# Designing a nanobody against a SnoaL-like protein

The target is a SnoaL-like domain-containing protein from the leotiomyceta fungi, possibly one domain of a longer chain. Its site combines a largely hydrophobic helical face with neighbouring loops, strands and charged residues.

Target sequence: MALTDAILRAEVEKLYNSLQDQPQHSAEQAITVKRIIELHLVAFKYYDFERTKLLVDPNYKQHSIFVGDGRESLIDMAKIMEKWAESKWTEPGKPHIKMNIKRILVDGPYVVVQHHSQRWEGDIGNHVIDIYRVKDEKFTEHWESVMDVVPESELKHENGQF

Starting nanobody (VHH): QVQLQESGGGLVQAGGSLRLSCKASGIDITYFDMTWYRQAPGKERELVALIRTNGNTKTVDSVKGRFTISRDNVQNTVYLEMNNLKPEDTAVYYCNALFRAGRFEYWGQGTQVTVSS

Modelled complex:
Amino acid sequence: MALTDAILRAEVEKLYNSLQDQPQHSAEQAITVKRIIELHLVAFKYYDFERTKLLVDPNYKQHSIFVGDGRESLIDMAKIMEKWAESKWTEPGKPHIKMNIKRILVDGPYVVVQHHSQRWEGDIGNHVIDIYRVKDEKFTEHWESVMDVVPESELKHENGQF
Amino acid sequence: QVQLQESGGGLVQAGGSLRLSCKASGIDITYFDMTWYRQAPGKERELVALIRTNGNTKTVDSVKGRFTISRDNVQNTVYLEMNNLKPEDTAVYYCNALFRAGRFEYWGQGTQVTVSS
Repeated sequence: MALTDAILRAEVEKLYNSLQDQPQHSAEQAITVKRIIELHLVAFKYYDFERTKLLVDPNYKQHSIFVGDGRESLIDMAKIMEKWAESKWTEPGKPHIKMNIKRILVDGPYVVVQHHSQRWEGDIGNHVIDIYRVKDEKFTEHWESVMDVVPESELKHENGQF
Repeated sequence: QVQLQESGGGLVQAGGSLRLSCKASGIDITYFDMTWYRQAPGKERELVALIRTNGNTKTVDSVKGRFTISRDNVQNTVYLEMNNLKPEDTAVYYCNALFRAGRFEYWGQGTQVTVSS
């Protein structure tokens, strides 16, 4: 099934409206929040790299330890993830690694995304914090922190990990 | 579909040599750290040798000097050269490909190596 602008916009709005425990966003901030949601959809759910290129600066500066610099390295990573997901997900639709967004914060040129990432069906997953820089409506720079989600029995409290 | 296919195992006398191959399809091993593991009956799987994307290698002490891992990214294949084999090297040998950025890995089905005294 081909991704259309209408399908993409509807899914961005649905995801945006599903976010909980969020600060009130100004109109300008809401645009940025929807733009990072769009990036996650086009790069890591639909693997639509032409649309991905519209959102990401060609000279994208990467701070992740294991990913190369530049937009093309981001796309290479997404292609590897697409291939992985094809072997690990059996549900209907486009197989993709799940990135369950919990919170999106915006302050000046920075966007912070907290998500629960799952690599296969039943994966307990990873707690991921991404920071992006936005300039001229494009994402230009990325940092991340990744840690393992642990079984609930290992928590010293009952508040969950997100 | 992604497949790691090991070959080159078999039966060999102590002191002998074998060369294991792991041919990958469906992925480009240039982006993966490649590892040989082994598992003897009744024992836990153990790392034997690793070669990173940049070519750096590591081997465990028990096989150091006897086993050498190498990669050929053009042929999409990883090798384990095993010399001066001992009965304790008897195990199923598994190829593993790790994509560190995504924290996921692929496994081969394994190839049996049996070293007779």

Numbering is sequential along each chain and follows no antibody scheme. All structures and outcomes are computed, so experiments might show something different. Each design makes swaps in the baseline, the best binder so far.

## 1. Positions 100 and 102

Q: Do R to Q at position 100 and G to M at position 102 compromise binding?

A: They don't; they strengthen predicted binding and enter the baseline. In CDR3, Q100 keeps arginine's contact with target F66, while M102 rests against target M81, which glycine only grazed. Added hydrophobic contact may help, but neither swap is tested alone.

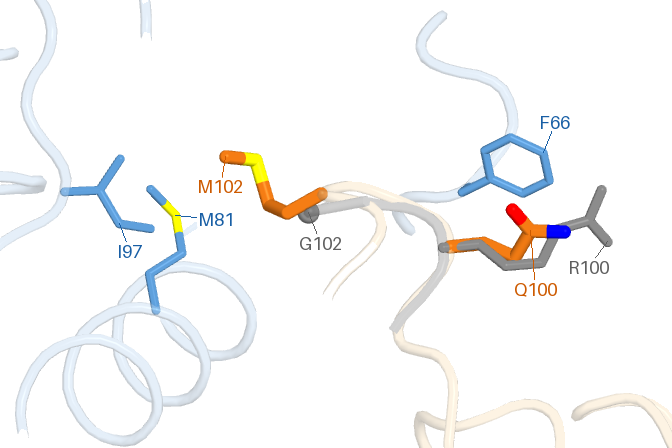
The swaps at 100 and 102, with old side chains gray, new ones orange, and target F66, M81 and I97 blue. Dashes in these pictures mark polar contacts in a single prediction; the text goes by what most predictions agree on, which may be fewer bonds.

## 2. Position 99

Q: Does F to L at position 99 weaken binding?

A: Yes, predicted binding falls sharply. Leucine still meets target M77 and I80, and other CDR3 residues gain contacts, so contacts alone don't explain the loss. A broad ring may fit this surface better.

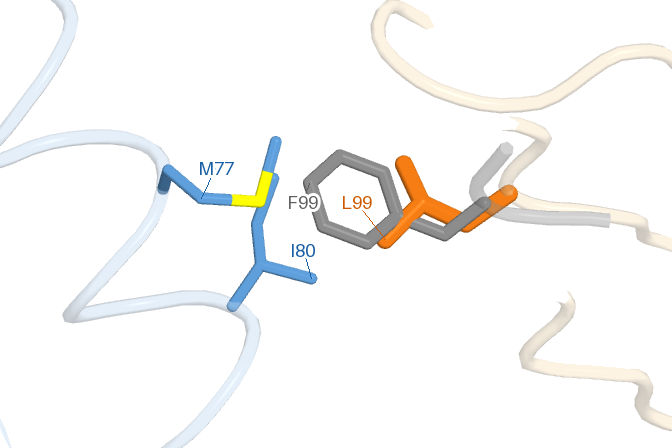
F to L at position 99, beside target M77 and I80.

## 3. Position 26

Q: With G to Q at position 26, does the design bind less well than the baseline?

A: No, it is predicted to bind better, and the swap is kept. Glycine in CDR1 hardly reaches target K83. Glutamine's amide hydrogen-bonds to it, a plausible source of the gain.

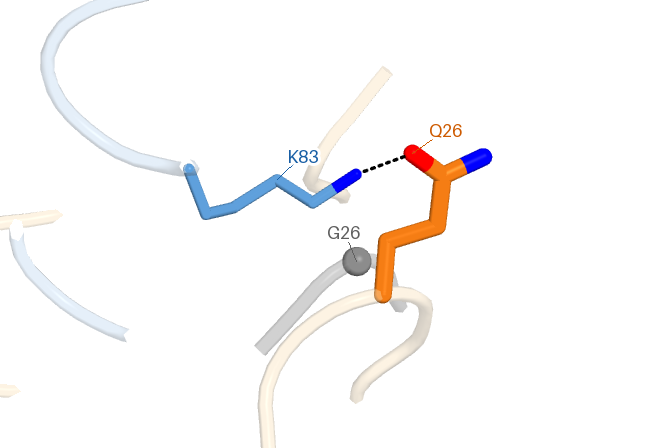
G to Q at position 26, beside target K83.

## 4. Position 27

Q: What's the effect of I to V at position 27 on binding?

A: Negative, in the prediction. Isoleucine in CDR1 brushes target K83, whereas the shorter valine makes no lasting contact. So faint a contact explains little; isoleucine may also support the loop's shape.

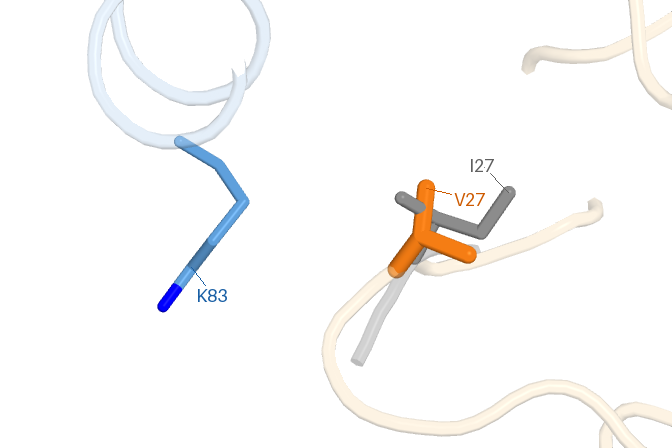
I to V at position 27, with target K83.

## 5. Positions 27 and 104

Q: How do I to K at position 27 and F to M at position 104 affect binding strength?

A: Predicted strength decreases greatly. Baseline F104, in CDR3, nestles among target I80, M81, W84, I97 and R119, while binder I27 grazes target K83. The variant cannot be placed reliably. Losing the ring or bringing two lysines close could be responsible.

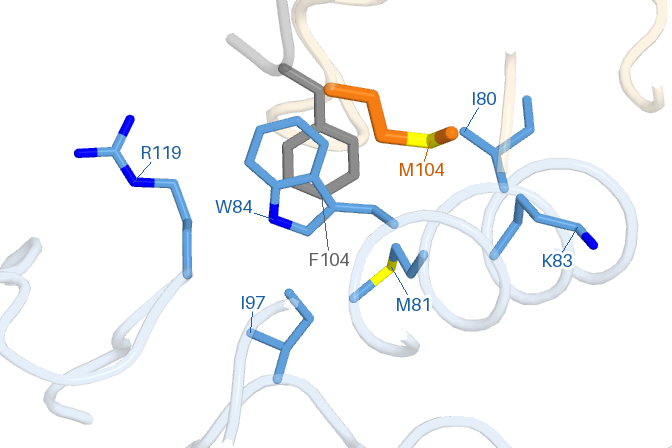
F to M at position 104, overlaid on the baseline pose near target I80, M81, W84, I97 and R119.

## 6. Positions 31 and 99

Q: Do Y to F at position 31 and F to Y at position 99 reduce affinity?

A: No, they raise predicted affinity, and both carry forward. In CDR1, F31 gives up tyrosine's hydrogen bond to target D76 but still lies against D76 and I80. Binder Y99 keeps contact with target M77 and I80. Both positions stay aromatic, and the contacts don't reveal which swap helps.

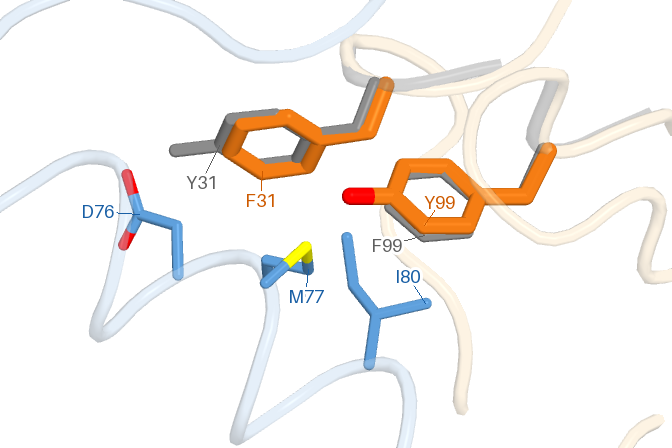
Y to F at position 31 and F to Y at position 99, with target D76, M77 and I80.

## 7. Position 104

Q: Can you tell me if F to S at position 104 compromises binding?

A: Yes, predicted binding is severely compromised. No dependable arrangement of the complex emerges. Small, polar serine presumably cannot replace a ring that spans target I80, M81, W84, I97 and R119.

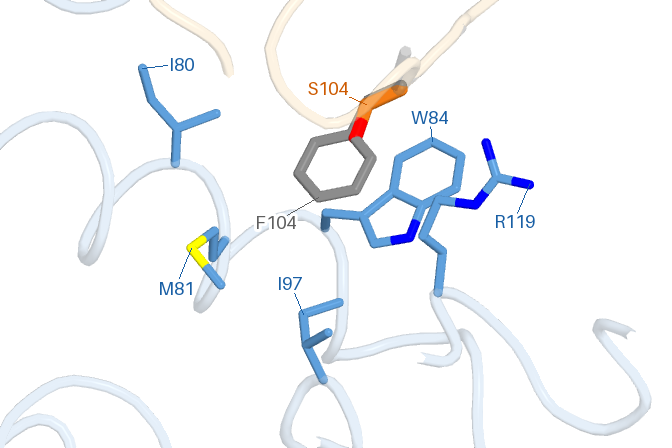
F to S at position 104, overlaid on the baseline pose near target I80, M81, W84, I97 and R119.

## 8. Positions 99 and 103

Q: Do Y to F at position 99 and R to G at position 103 weaken binding?

A: Yes, modelled binding is far weaker. Position 99 keeps its contacts, but glycine removes CDR3's salt bridge to target D148, and binder Q26 loses its hydrogen bond. The missing arginine is a likely cause, though its effect isn't isolated.

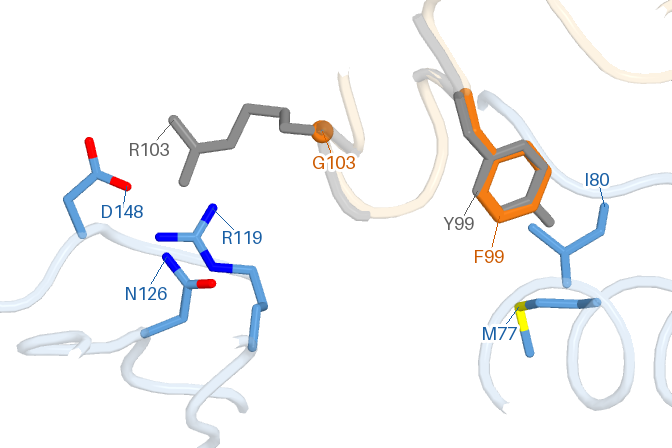
The swaps at 99 and 103, with target M77, I80, R119 and D148.

## 9. Positions 31 and 104

Q: With F to I at position 31 and F to L at position 104, does the design bind less well?

A: Yes, it is predicted to bind far less well. Binder I31 keeps target I80 but loses D76. Binder L104 keeps target W84, I97 and R119 but loses I80 and M81. These branched side chains seem too small to replace the rings.

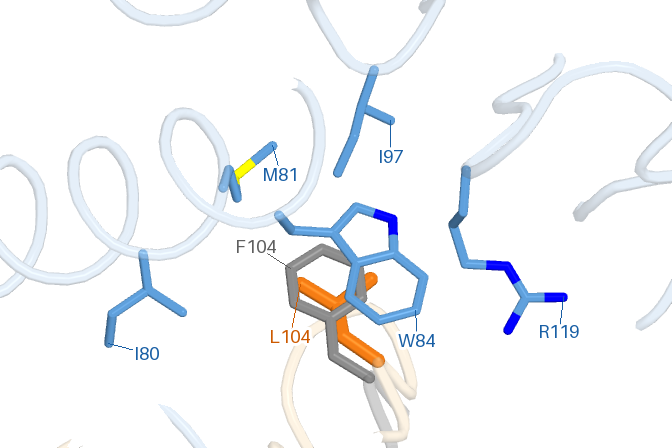
F to L at position 104, among target I80, M81, W84, I97 and R119.

## 10. Positions 104 and 106

Q: What's the effect of F to D at position 104 and Y to L at position 106?

A: Negative for predicted binding. Aspartate leaves target I80, M81, I97 and R119, instead hydrogen-bonding to W84, touching W120 and forming a salt bridge with K88. In CDR3, L106 retains target W84 and adds S87 and K88. The new contacts may partly offset the lost hydrophobic packing.

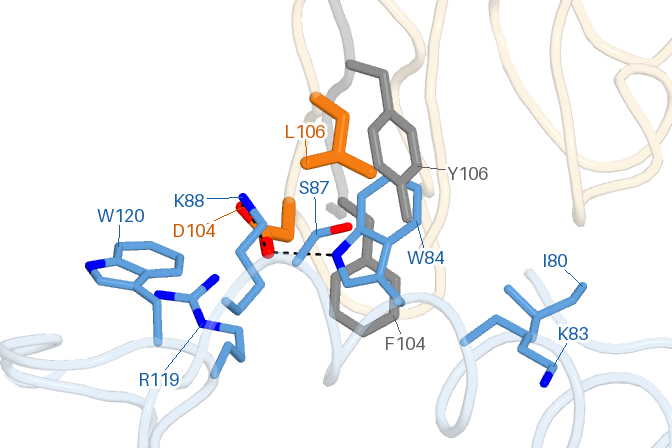
The swaps at 104 and 106, with target W84, S87, K88 and W120.

## 11. Positions 26 and 105

Q: What is the impact of Q to Y at position 26 and E to I at position 105?

A: Computed binding strength decreases steeply. Tyrosine loses glutamine's hydrogen bond to target K83, and the binder's framework V2 loses contact with that lysine. Position 105, in CDR3, only skims target W84 either way. Disruption around the lysine may matter, though either swap could contribute.

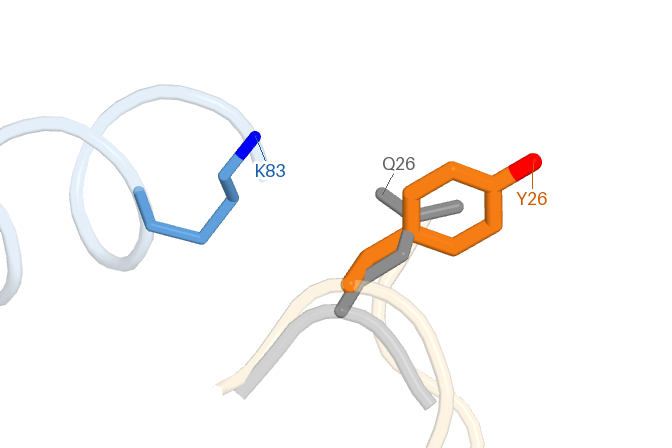
Q to Y at position 26, beside target K83.

## 12. Positions 26 and 103

Q: Do Q to D at position 26 and R to E at position 103 reduce affinity?

A: Yes, they reduce expected affinity. The shorter D26 scarcely reaches target K83, losing the hydrogen bond. Binder E103 pairs with target R119, replacing an arginine that sat near that like charge but bridged to target D148. The new pairing apparently doesn't cover the losses.

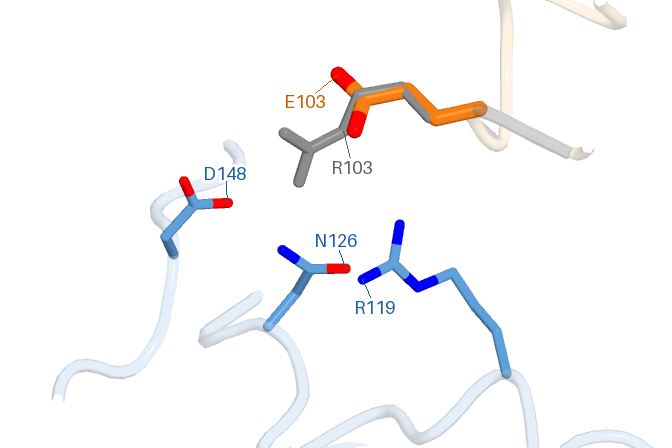
R to E at position 103, with target R119, N126 and D148.

## 13. Position 31

Q: Does F to H at position 31 compromise binding?

A: Yes, predicted binding is compromised. Histidine stays against target I80 but loses D76. Its smaller, more polar ring probably covers this part of the helix less well.

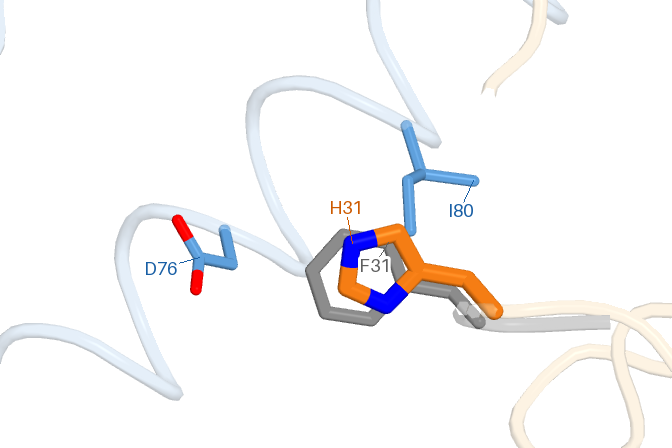
F to H at position 31, beside target D76 and I80.

## 14. Positions 26 and 99

Q: Do Q to E at position 26 and Y to I at position 99 weaken binding?

A: Yes, greatly, in the prediction. Glutamate trades the hydrogen bond to target K83 for a salt bridge. However, binder I99 loses target M77, keeping only I80, and binder Q100 leaves target F66. Lost packing may outweigh the charge pair, consistent with design 2.

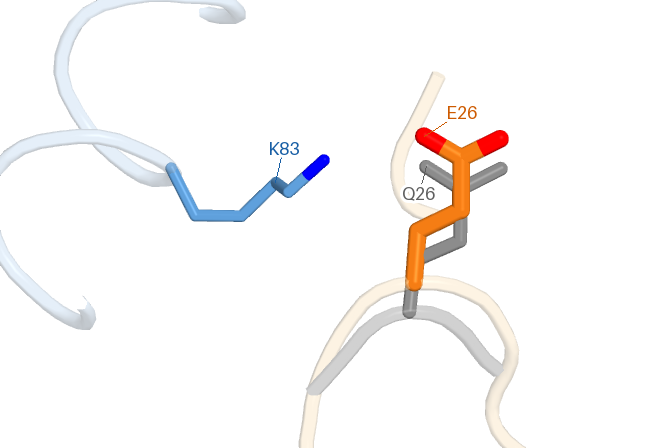
Q to E at position 26, beside target K83.

## 15. Positions 99 and 106

Q: With Y to L at position 99 and Y to D at position 106, does the design bind less well?

A: Yes, it is expected to bind much less well. Leucine only grazes target M77 and I80, and aspartate exchanges packing against target W84 for a salt bridge with K88. The binder shifts, losing its hydrogen bond to target K83. Together, the two rings may help hold it in place.

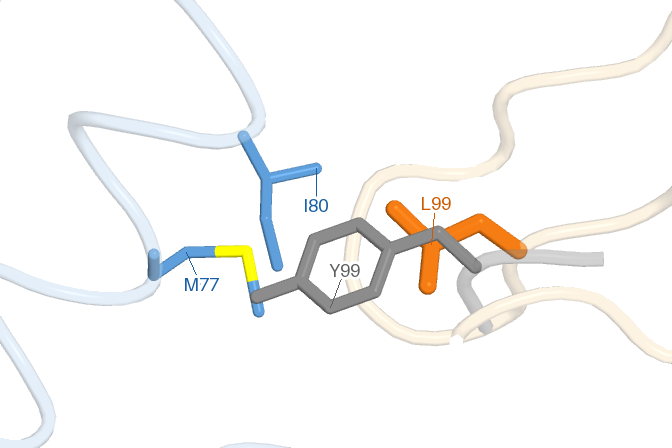
Y to L at position 99, with target M77 and I80.

## 16. Positions 31 and 101

Q: What's the effect of F to E at position 31 and A to V at position 101?

A: Strongly negative for modelled binding. Glutamate keeps target I80 but loses D76, perhaps through charge repulsion. In CDR3, valine retains target F66 and adds M77, while binder M102 gains contacts and F104 loses target I80. The added bulk may rearrange the loop; either swap could be responsible.

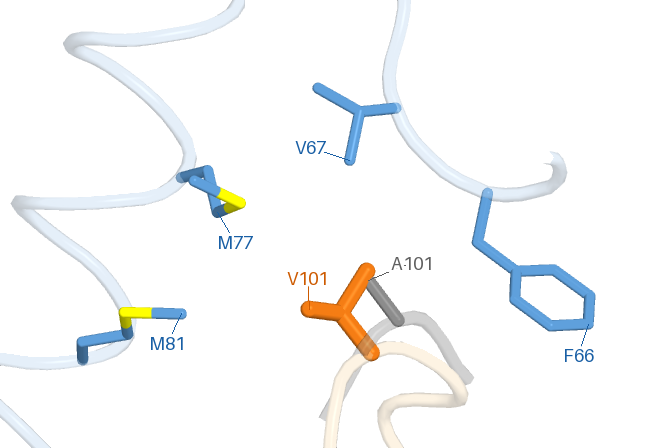
A to V at position 101, with target F66, V67, M77 and M81.

## 17. Position 106

Q: How does Y to F at position 106 affect binding strength?

A: Predicted strength decreases. Both rings lie against target W84, and binder F32 gains contact with target I80. The hydroxyl appears useful, but the contacts don't show why.

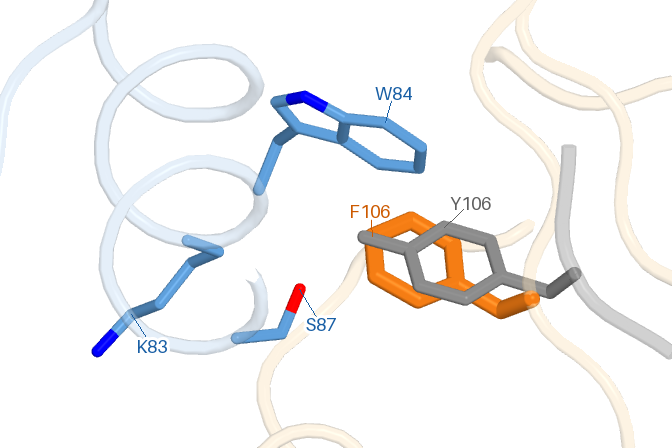
Y to F at position 106, with target K83, W84 and S87.

## What the target wants

Design 6 is the best overall, predicted to bind far better than the start. It carries Q26, F31, Y99, Q100 and M102 from designs 1, 3 and 6.

Final sequence: QVQLQESGGGLVQAGGSLRLSCKASQIDITFFDMTWYRQAPGKERELVALIRTNGNTKTVDSVKGRFTISRDNVQNTVYLEMNNLKPEDTAVYYCNALYQAMRFEYWGQGTQVTVSS

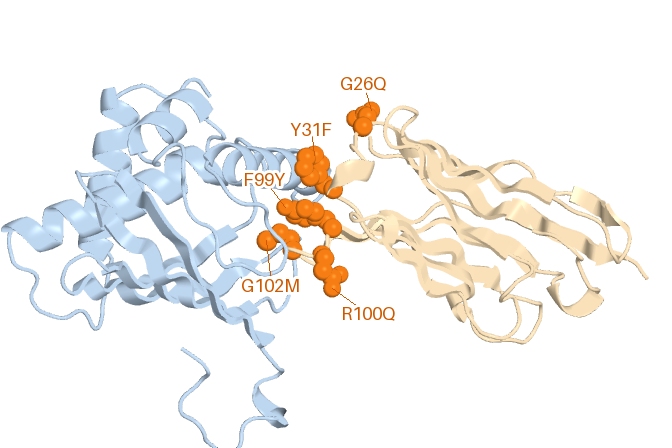
The final complex, with the target pale blue, the binder pale orange and side chains that differ from the start as orange spheres.

The predictions favor aromatic rings along the target's helix: binder F104 in the patch around target I80, M81 and W84; Y99 over target M77 and I80; F31 against target D76 and I80; and Y106, hydroxyl included, on target W84.

Around them, they favor glutamine at 26 to hydrogen-bond with target K83. Paired swaps give less direct support for arginine at 103 beside target D148, methionine at 102 on target M81, and glutamine at 100 and a small alanine at 101 against target F66.

They disfavor shortening binder I27 and replacing the rings with smaller or acidic side chains. No design that gains a new salt bridge while giving up these contacts improves predicted binding.